# Substitutions in a minibinder against a Paenibacillus oxidoreductase domain

The starting design was an 84-residue helical minibinder, modelled against an oxidoreductase molybdopterin-binding domain-containing protein from Paenibacillus.

Target sequence: MAKEIEIRQQRRGVRAAAPESLSARMMAEQAGAVFPLLERVPDGSGEAFGLIDWHRGWLEQAAAAGREDVVAAPTHVKVVADDRFEAVISWREAAQAAFLFAREGVPLEREGPLRLYVPDGSSKCLNVKRVVSLTLLEEPELGGDAAYGFKSDFSPEDLRKRR

Starting binder: MTEQEAIEIADELDRLVREAYQSGPYVKGAFDFLAENVRSPQEVIDIAKYSNKASRQVLRHIFENTDWPGGEEIEFDFDALFNQ

This is the structural model for those sequences.
């Protein structure tokens, strides 16, 4: 079974509304335009939708449902992979970001449910496989530089040499 | 990769991970260092043998998330390394 993606929102450090879960297909439908990844990523393969297109479609559905507690003007996006790797990217740097969600019409397996690509991004590490969570951030005081990695939860023993 | 090269990279990676732990919530520099210095999944394995547990988590992410040249893929049990 394909994993779903948790959609989260955060404004000025406060998480809004309970998270919602969407399938990759539902997100692609919300985006309203599916395109070959190659259009944004040299040598890319498979089918993708854009972050900006998805956010617009998601907002339209929220408005149709009368929801007012949505981040309409995010400053950043955060993605989390299933190994807990995180990337926080300014909306400006993520302007051309795309999510790969299928190959030849088939949902992703090892790379899925979504794979993020950030064309012209500051690091290849922003091309994140196995994305399972996306947070729309309205955090105007965050800087413009991308941040990524694991949150530090290691003990001193985890940092010691083992040889 | 030679054993000595793997040890040298593992030592630098351990240093970067320790510094990131002390100065911020993410280990971004460690990921950037590996992106510039590792070219195959076998090299990740070679380095991981000499790395601390925290660095092995970074190496595992790189192993699983990199599109290796020529589509090279190798099966490896990172959990065995964590258990010694």
């Amino acid at each position: 079974m394909a994993k779903e993606i948790e959609i989260r929102q955060q404004r000025r450090g406060v998480r809004a509304a309970a998270p919602e879960s969407l399938s990759a297909r539902m997100m692609a439908e919300q985006a309203g335009a599916v395109f070959p990844l190659l259009e944004r990523v040299p040598d890319g393969s498979g089918e993708a939708f854009g972050l900006i297109d998805w956010h617009r479609g998601w907002l339209e559905q929220a408005a149709a449902a009368g929801r007012e507690d949505v981040v309409a003007a995010p400053t950043h996006v955060k993605v989390v992979a299933d190994d807990r790797f995180e990337a926080v990217i300014s909306w400006r740097e993520a302007a051309q970001a795309a999510f790969l969600f299928a190959r030849e019409g088939v949902p992703l397996e090892r790379e899925g449910p979504l794979r993020l690509y950030v064309p012209d991004g500051s690091s290849k590490c922003l091309n994140v496989k196995r994305v399972v969570s996306l947070t729309l951030l309205e955090e105007p005081e965050l800087g413009g530089d991308a941040a990524y990695g694991f949150k530090s939860d290691f003990s001193p023993e985890d940092l010691r040499k083992r040889r | 990769m030679t054993e000595q090269e793997a040890i040298e990279i593992a030592d630098e990676l351990d240093r970067l991970v320790r510094e990131a732990y002390q100065s911020g919530p993410y280990v971004k520099g460690a990921f950037d260092f590996l992106a510039e210095n590792v070219r195959s999944p076998q090299e990740v394995i070679d380095i991981a043998k000499y790395s601390n547990k925290a660095s092995r988590q970074v190496l595992r992410h790189i192993f699983e998330n990199t599109d290796w040249p020529g589509g090279e893929e190798i099966e490896f049990d990172f959990d065995a390394l964590f258990n010694q």

The binder's Y26 and F31, with its fourth helix, lay against the target's A147–F154 loop and neighboring strand residues F85 and E86. Its first helix reached the target's basic tail, while E64, N65 and D67 gathered around target K129.

All structures and binding changes here came from computational prediction, not measurement. Each mutant was compared with the baseline, the best design up to that point.

## R15L

Our model suggested that R15L did not affect recognition of the target. Neither arginine nor leucine made steady contact from this first-helix position.

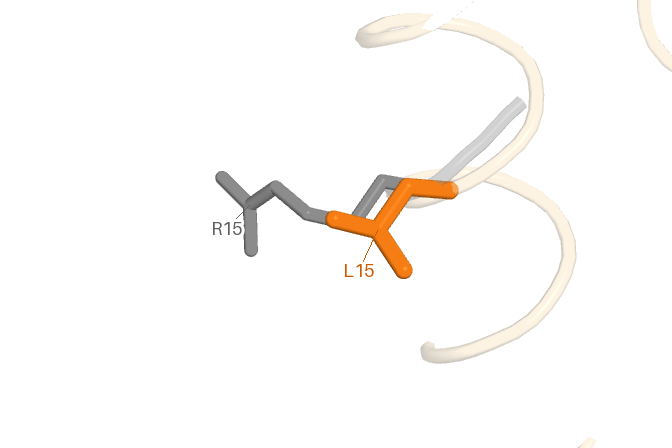
R15L, with no target residue close enough to draw; close-ups show old side chains in gray, new ones in orange and target residues in blue. Dashes in these pictures mark polar contacts in a single prediction; the description keeps to bonds found in a majority of the models.

## Y26R and E64D

With Y26R and E64D applied, predicted binding weakened sharply. The loop tyrosine had hydrogen-bonded to target E86 and nestled along A147–K151, whereas arginine reached only A147 and Y148. The shorter D64 lost the salt bridge to target R130. Losing the ring's broad footprint was the likelier cause, though neither substitution was tried alone.

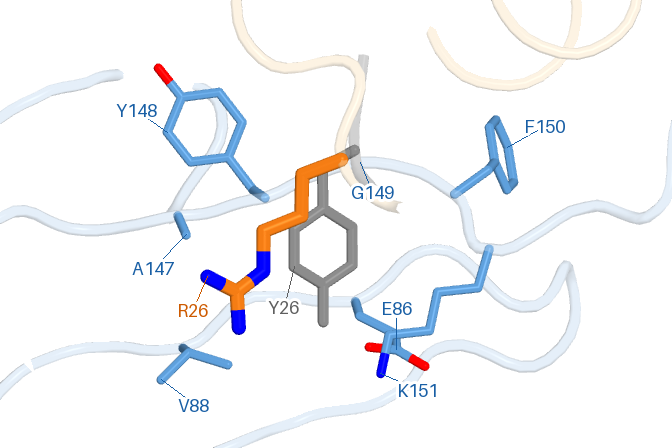
Y26R beside target E86, V88 and A147–K151.

## D11E

Under D11E, the modelled interface became neither stronger nor weaker. Aspartate had formed salt bridges with target K161 and R163, while glutamate only grazed K161, suggesting that those bridges contributed little.

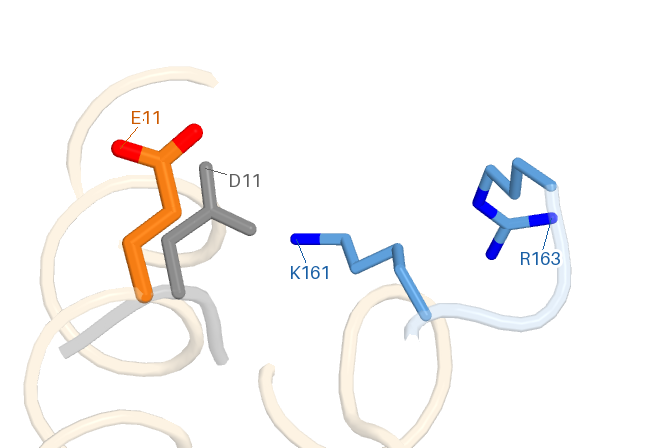
D11E beside target K161 and R163.

## E64N and G70D

Our model suggested that E64N with G70D enhanced recognition, and this mutant became the baseline. In the fourth helix, N64 kept the backbone hydrogen bond to target K129 and gave up both the R130 salt bridge and an awkward closeness to negatively charged target D83. Relieving that repulsion may have helped. Loop position 70 made no steady contact either way, but its share could not be separated.

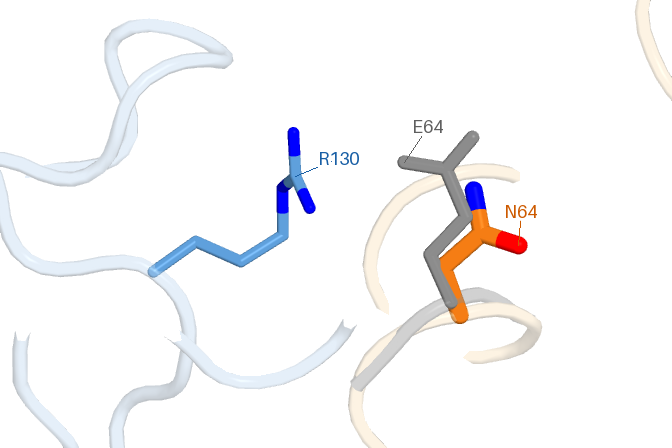
E64N beside target R130.

## K53R

With K53R applied, predicted binding persisted essentially unchanged. Both residues lay against target D158 and bonded to it backbone to backbone. Arginine also touched target R162, where like charges may have offset the extra contact.

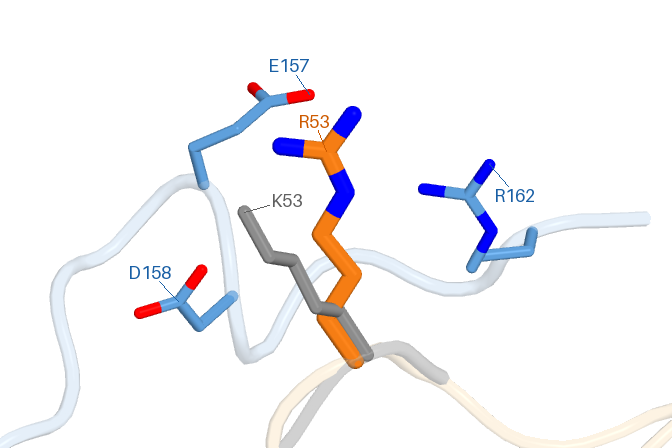
K53R beside target E157, D158 and R162.

## R18L

Under R18L, the computed interface was about as strong as before. Arginine only brushed target L159 in this baseline, and leucine formed no closer hydrophobic contact.

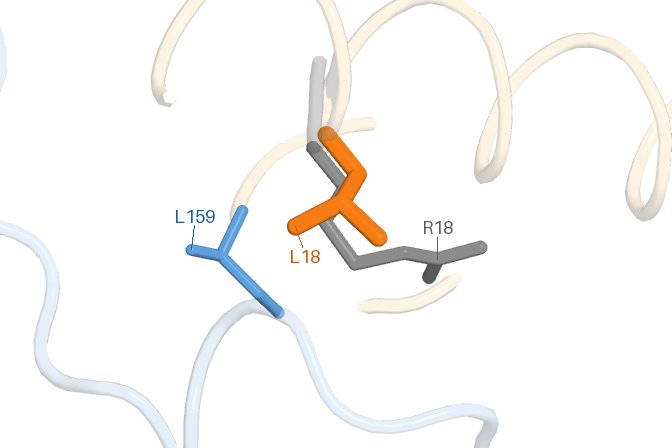
R18L beside target L159.

## D11E and N65H

Our model suggested that D11E with N65H hindered recognition. Position 11 swapped its salt bridge from target R163 to K161. Asparagine 65 had hydrogen-bonded to the backbone of target N127 and K129, whereas the bulkier histidine merely rested against K129 and R130. Since D11E alone had been neutral on the earlier baseline, those lost bonds were the likelier cause.

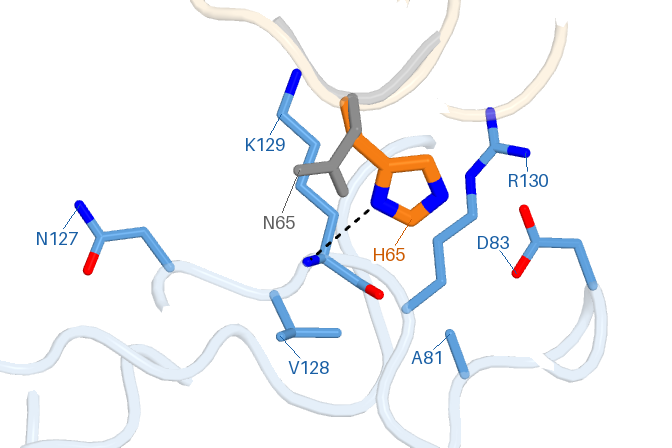
N65H beside target D83 and N127–R130.

## Q57L

With Q57L applied, predicted binding held steady. Both side chains leaned from the fourth helix onto target F150 and F154, and the more hydrophobic one brought no evident advantage.

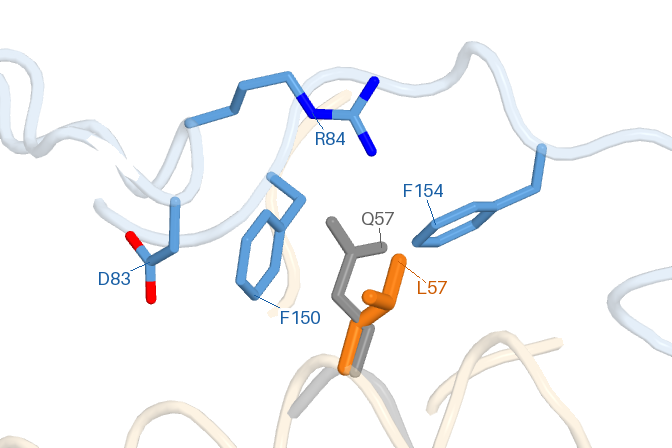
Q57L beside target F150 and F154.

## P25E

Under P25E, the modelled interface became stronger, making this the new baseline. Proline had shared a backbone hydrogen bond with target S152, while glutamate only skimmed F150, so the contacts did not explain the gain. Removing proline's rigid ring may have let the binder's loop settle differently.

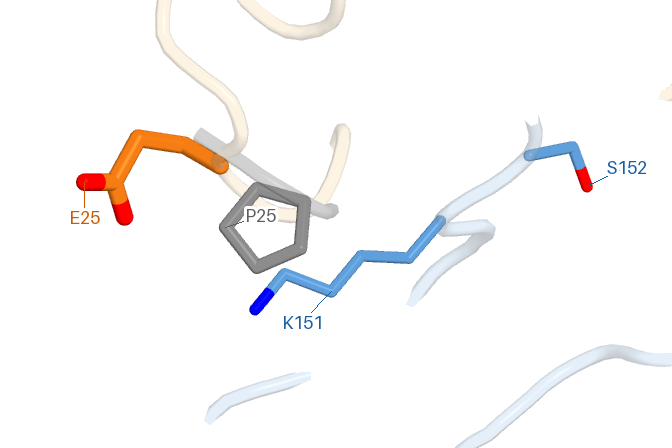
P25E beside target K151 and S152.

## D11N

Our model suggested that D11N did not affect recognition. A hydrogen bond to target K161 replaced the salt bridges to K161 and R163, another sign that this position needed no charge.

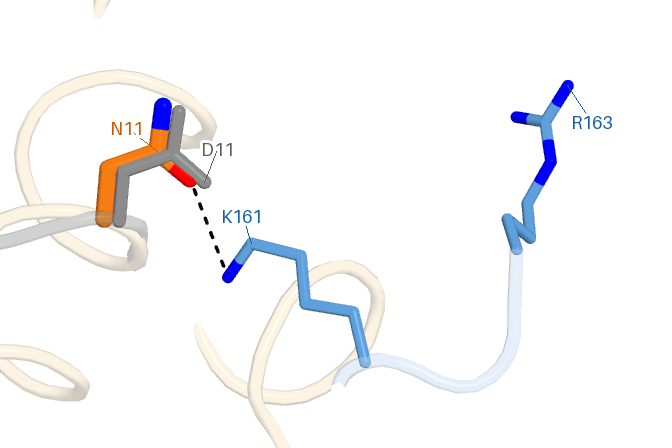
D11N beside target K161 and R163.

## V27T

With V27T applied, predicted binding strengthened, and the substitution joined the baseline. Valine had rested against target G149 and F150. Threonine, similar in shape but carrying a hydroxyl, hydrogen-bonded to the F150 backbone through both its side chain and its main chain. Binder K28 also gained a bond to the backbone of target A146. Together these probably fastened the two loops more firmly.

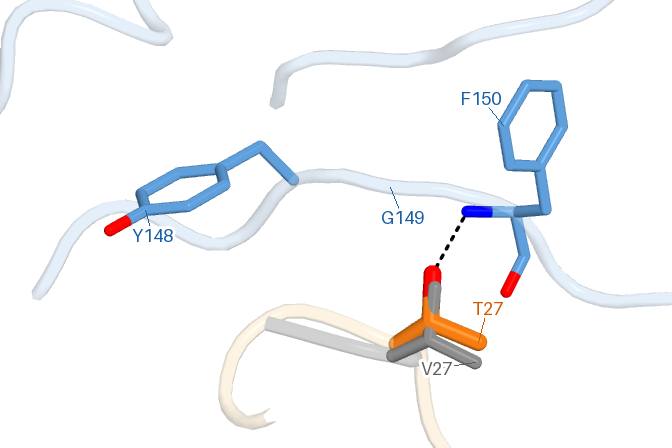
V27T beside target Y148, G149 and F150.

## V58R

Under V58R, the computed interface became weaker. Arginine made more contact with target F150 than valine had, but binder T27 lost its bonds to F150, and K28 its backbone bond to target Y148. The long, charged side chain apparently disturbed the loop pairing from the fourth helix.

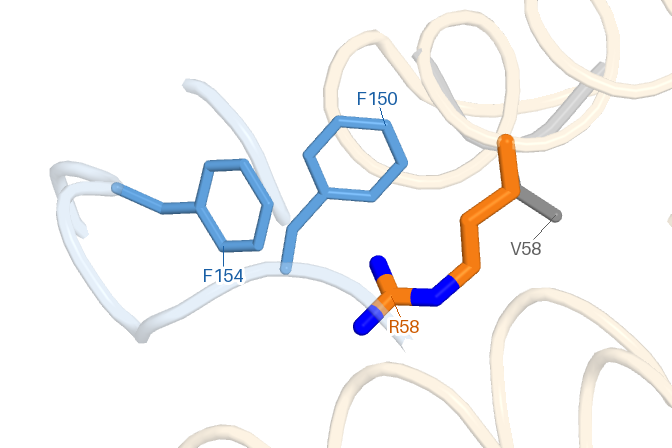
V58R beside target F150 and F154.

## N64K

Our model suggested that N64K left recognition much the same. Lysine lost the backbone bond to target K129 and hardly touched it, so that bond seemed dispensable.

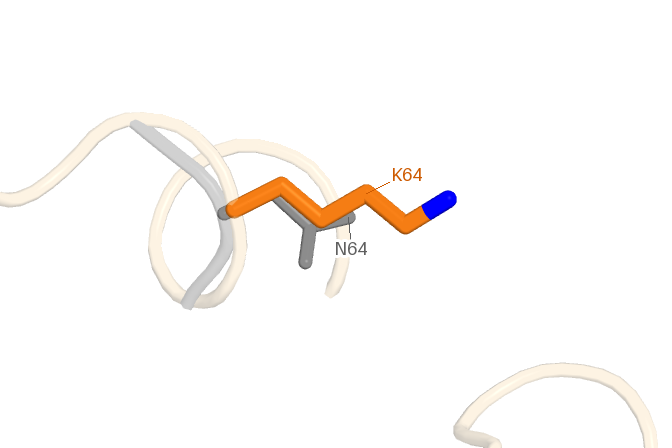
N64K, with no target residue close enough to draw.

## F31M and L81M

With F31M and L81M applied, predicted binding changed little. In the second helix, methionine kept phenylalanine's contacts with target F85, Y148 and G149 but lost C125 and F150. A flexible hydrophobic chain seemed sufficient here. Position 81 made no steady contact before or after.

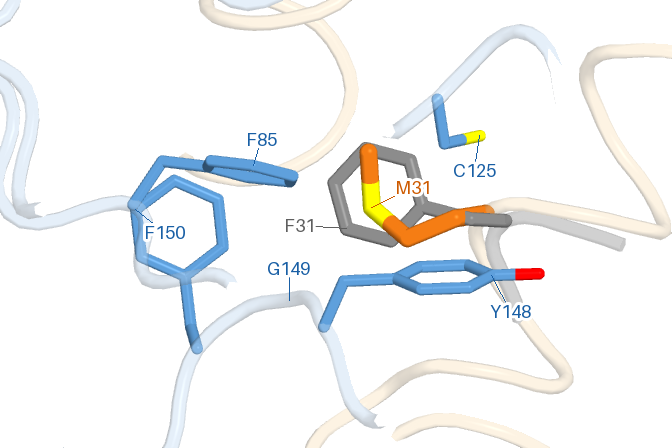
F31M beside target F85, C125 and Y148–F150.

## T27A and N64E

Under T27A and N64E, the modelled interface became weaker. Alanine lost both bonds to target F150, and binder K28 lost its backbone bond to target Y148. Glutamate regained the salt bridge with target R130, along with the unfavorable approach to D83. Either substitution could have been responsible, since both removed features of earlier gains.

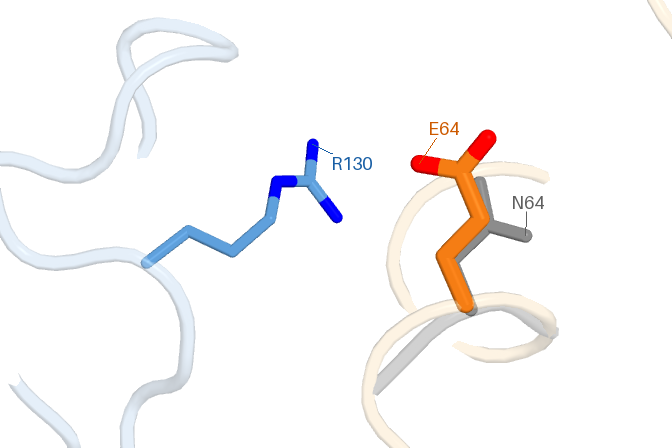
N64E beside target R130.

## N52P and Q84M

Our model suggested that N52P with Q84M did not affect recognition. Proline gave up asparagine's bond to the backbone of target L159, and the terminal methionine lost a backbone bond to target R162. Binder D11 and D14 also released target K161, while R18 gained a bond to target L159. The target's tail seemed to accept several arrangements.

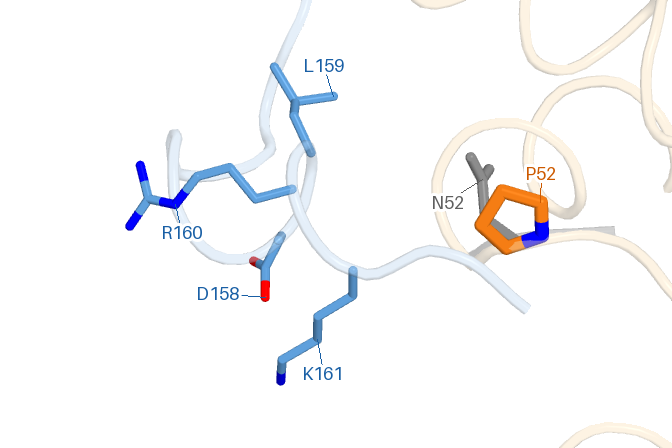
N52P beside target D158–K161.

## R18L revisited

With R18L applied to this later baseline, predicted binding again stayed level. Both side chains made only glancing contact with target L159.

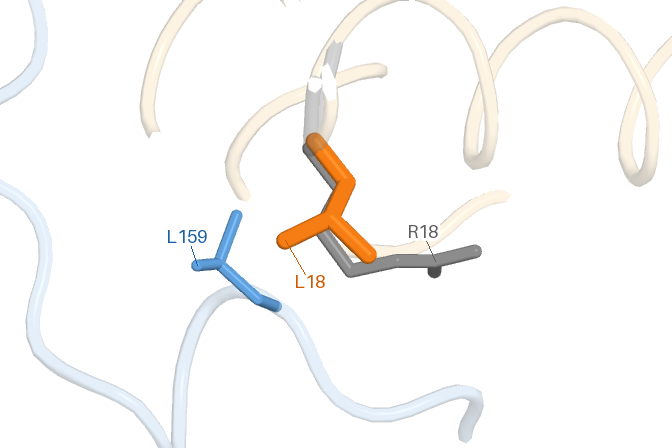
R18L beside target L159.

## D14E and N64Q

Under D14E and N64Q, the computed interface became neither stronger nor weaker. In the first helix, E14 traded a salt bridge with target K161 for a bond to its backbone and contact along the residue. Q64 lost the backbone bond to target K129, as lysine had, again without apparent cost.

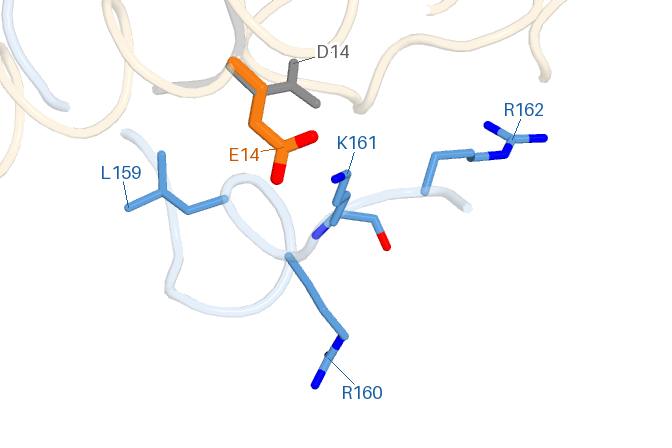
D14E beside target L159–R162.

## The resulting design

The best design carried P25E, V27T, E64N and G70D. It was predicted to bind far better than the start, with a confidently modelled interface.

Final binder: MTEQEAIEIADELDRLVREAYQSGEYTKGAFDFLAENVRSPQEVIDIAKYSNKASRQVLRHIFNNTDWPDGEEIEFDFDALFNQ

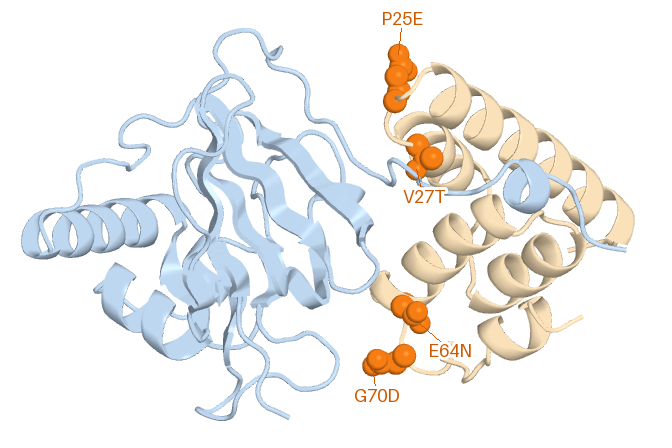
The final complex, with the target in pale blue, the binder in pale orange and substituted side chains as orange spheres.

## What this target wants from a binder

The predictions favored close pairing with the target's A146–F150 loop. On the binder, that meant tyrosine at 26 to cover the loop and reach target E86, threonine at 27 to bond to the F150 backbone, and K28's backbone against target Y148. Glutamate was preferred to proline at 25, for unclear reasons. Position 31 accepted phenylalanine or methionine against target F85, and 57 accepted glutamine or leucine against F150 and F154.

Near target K129, the predictions favored asparagine at binder position 65, where its small amide could bond to the target's backbone. Asparagine, glutamine and lysine fared similarly at 64. An acid there, close to target D83, looked best avoided, although that evidence came only from paired substitutions.

The predictions disfavored a long, charged residue at binder position 58 and, less certainly, arginine at 26, alanine at 27 and histidine at 65. Positions 11, 14, 18, 52 and 53, facing the target's tail, tolerated every replacement tried, and rearranging their salt bridges offered no predicted gain.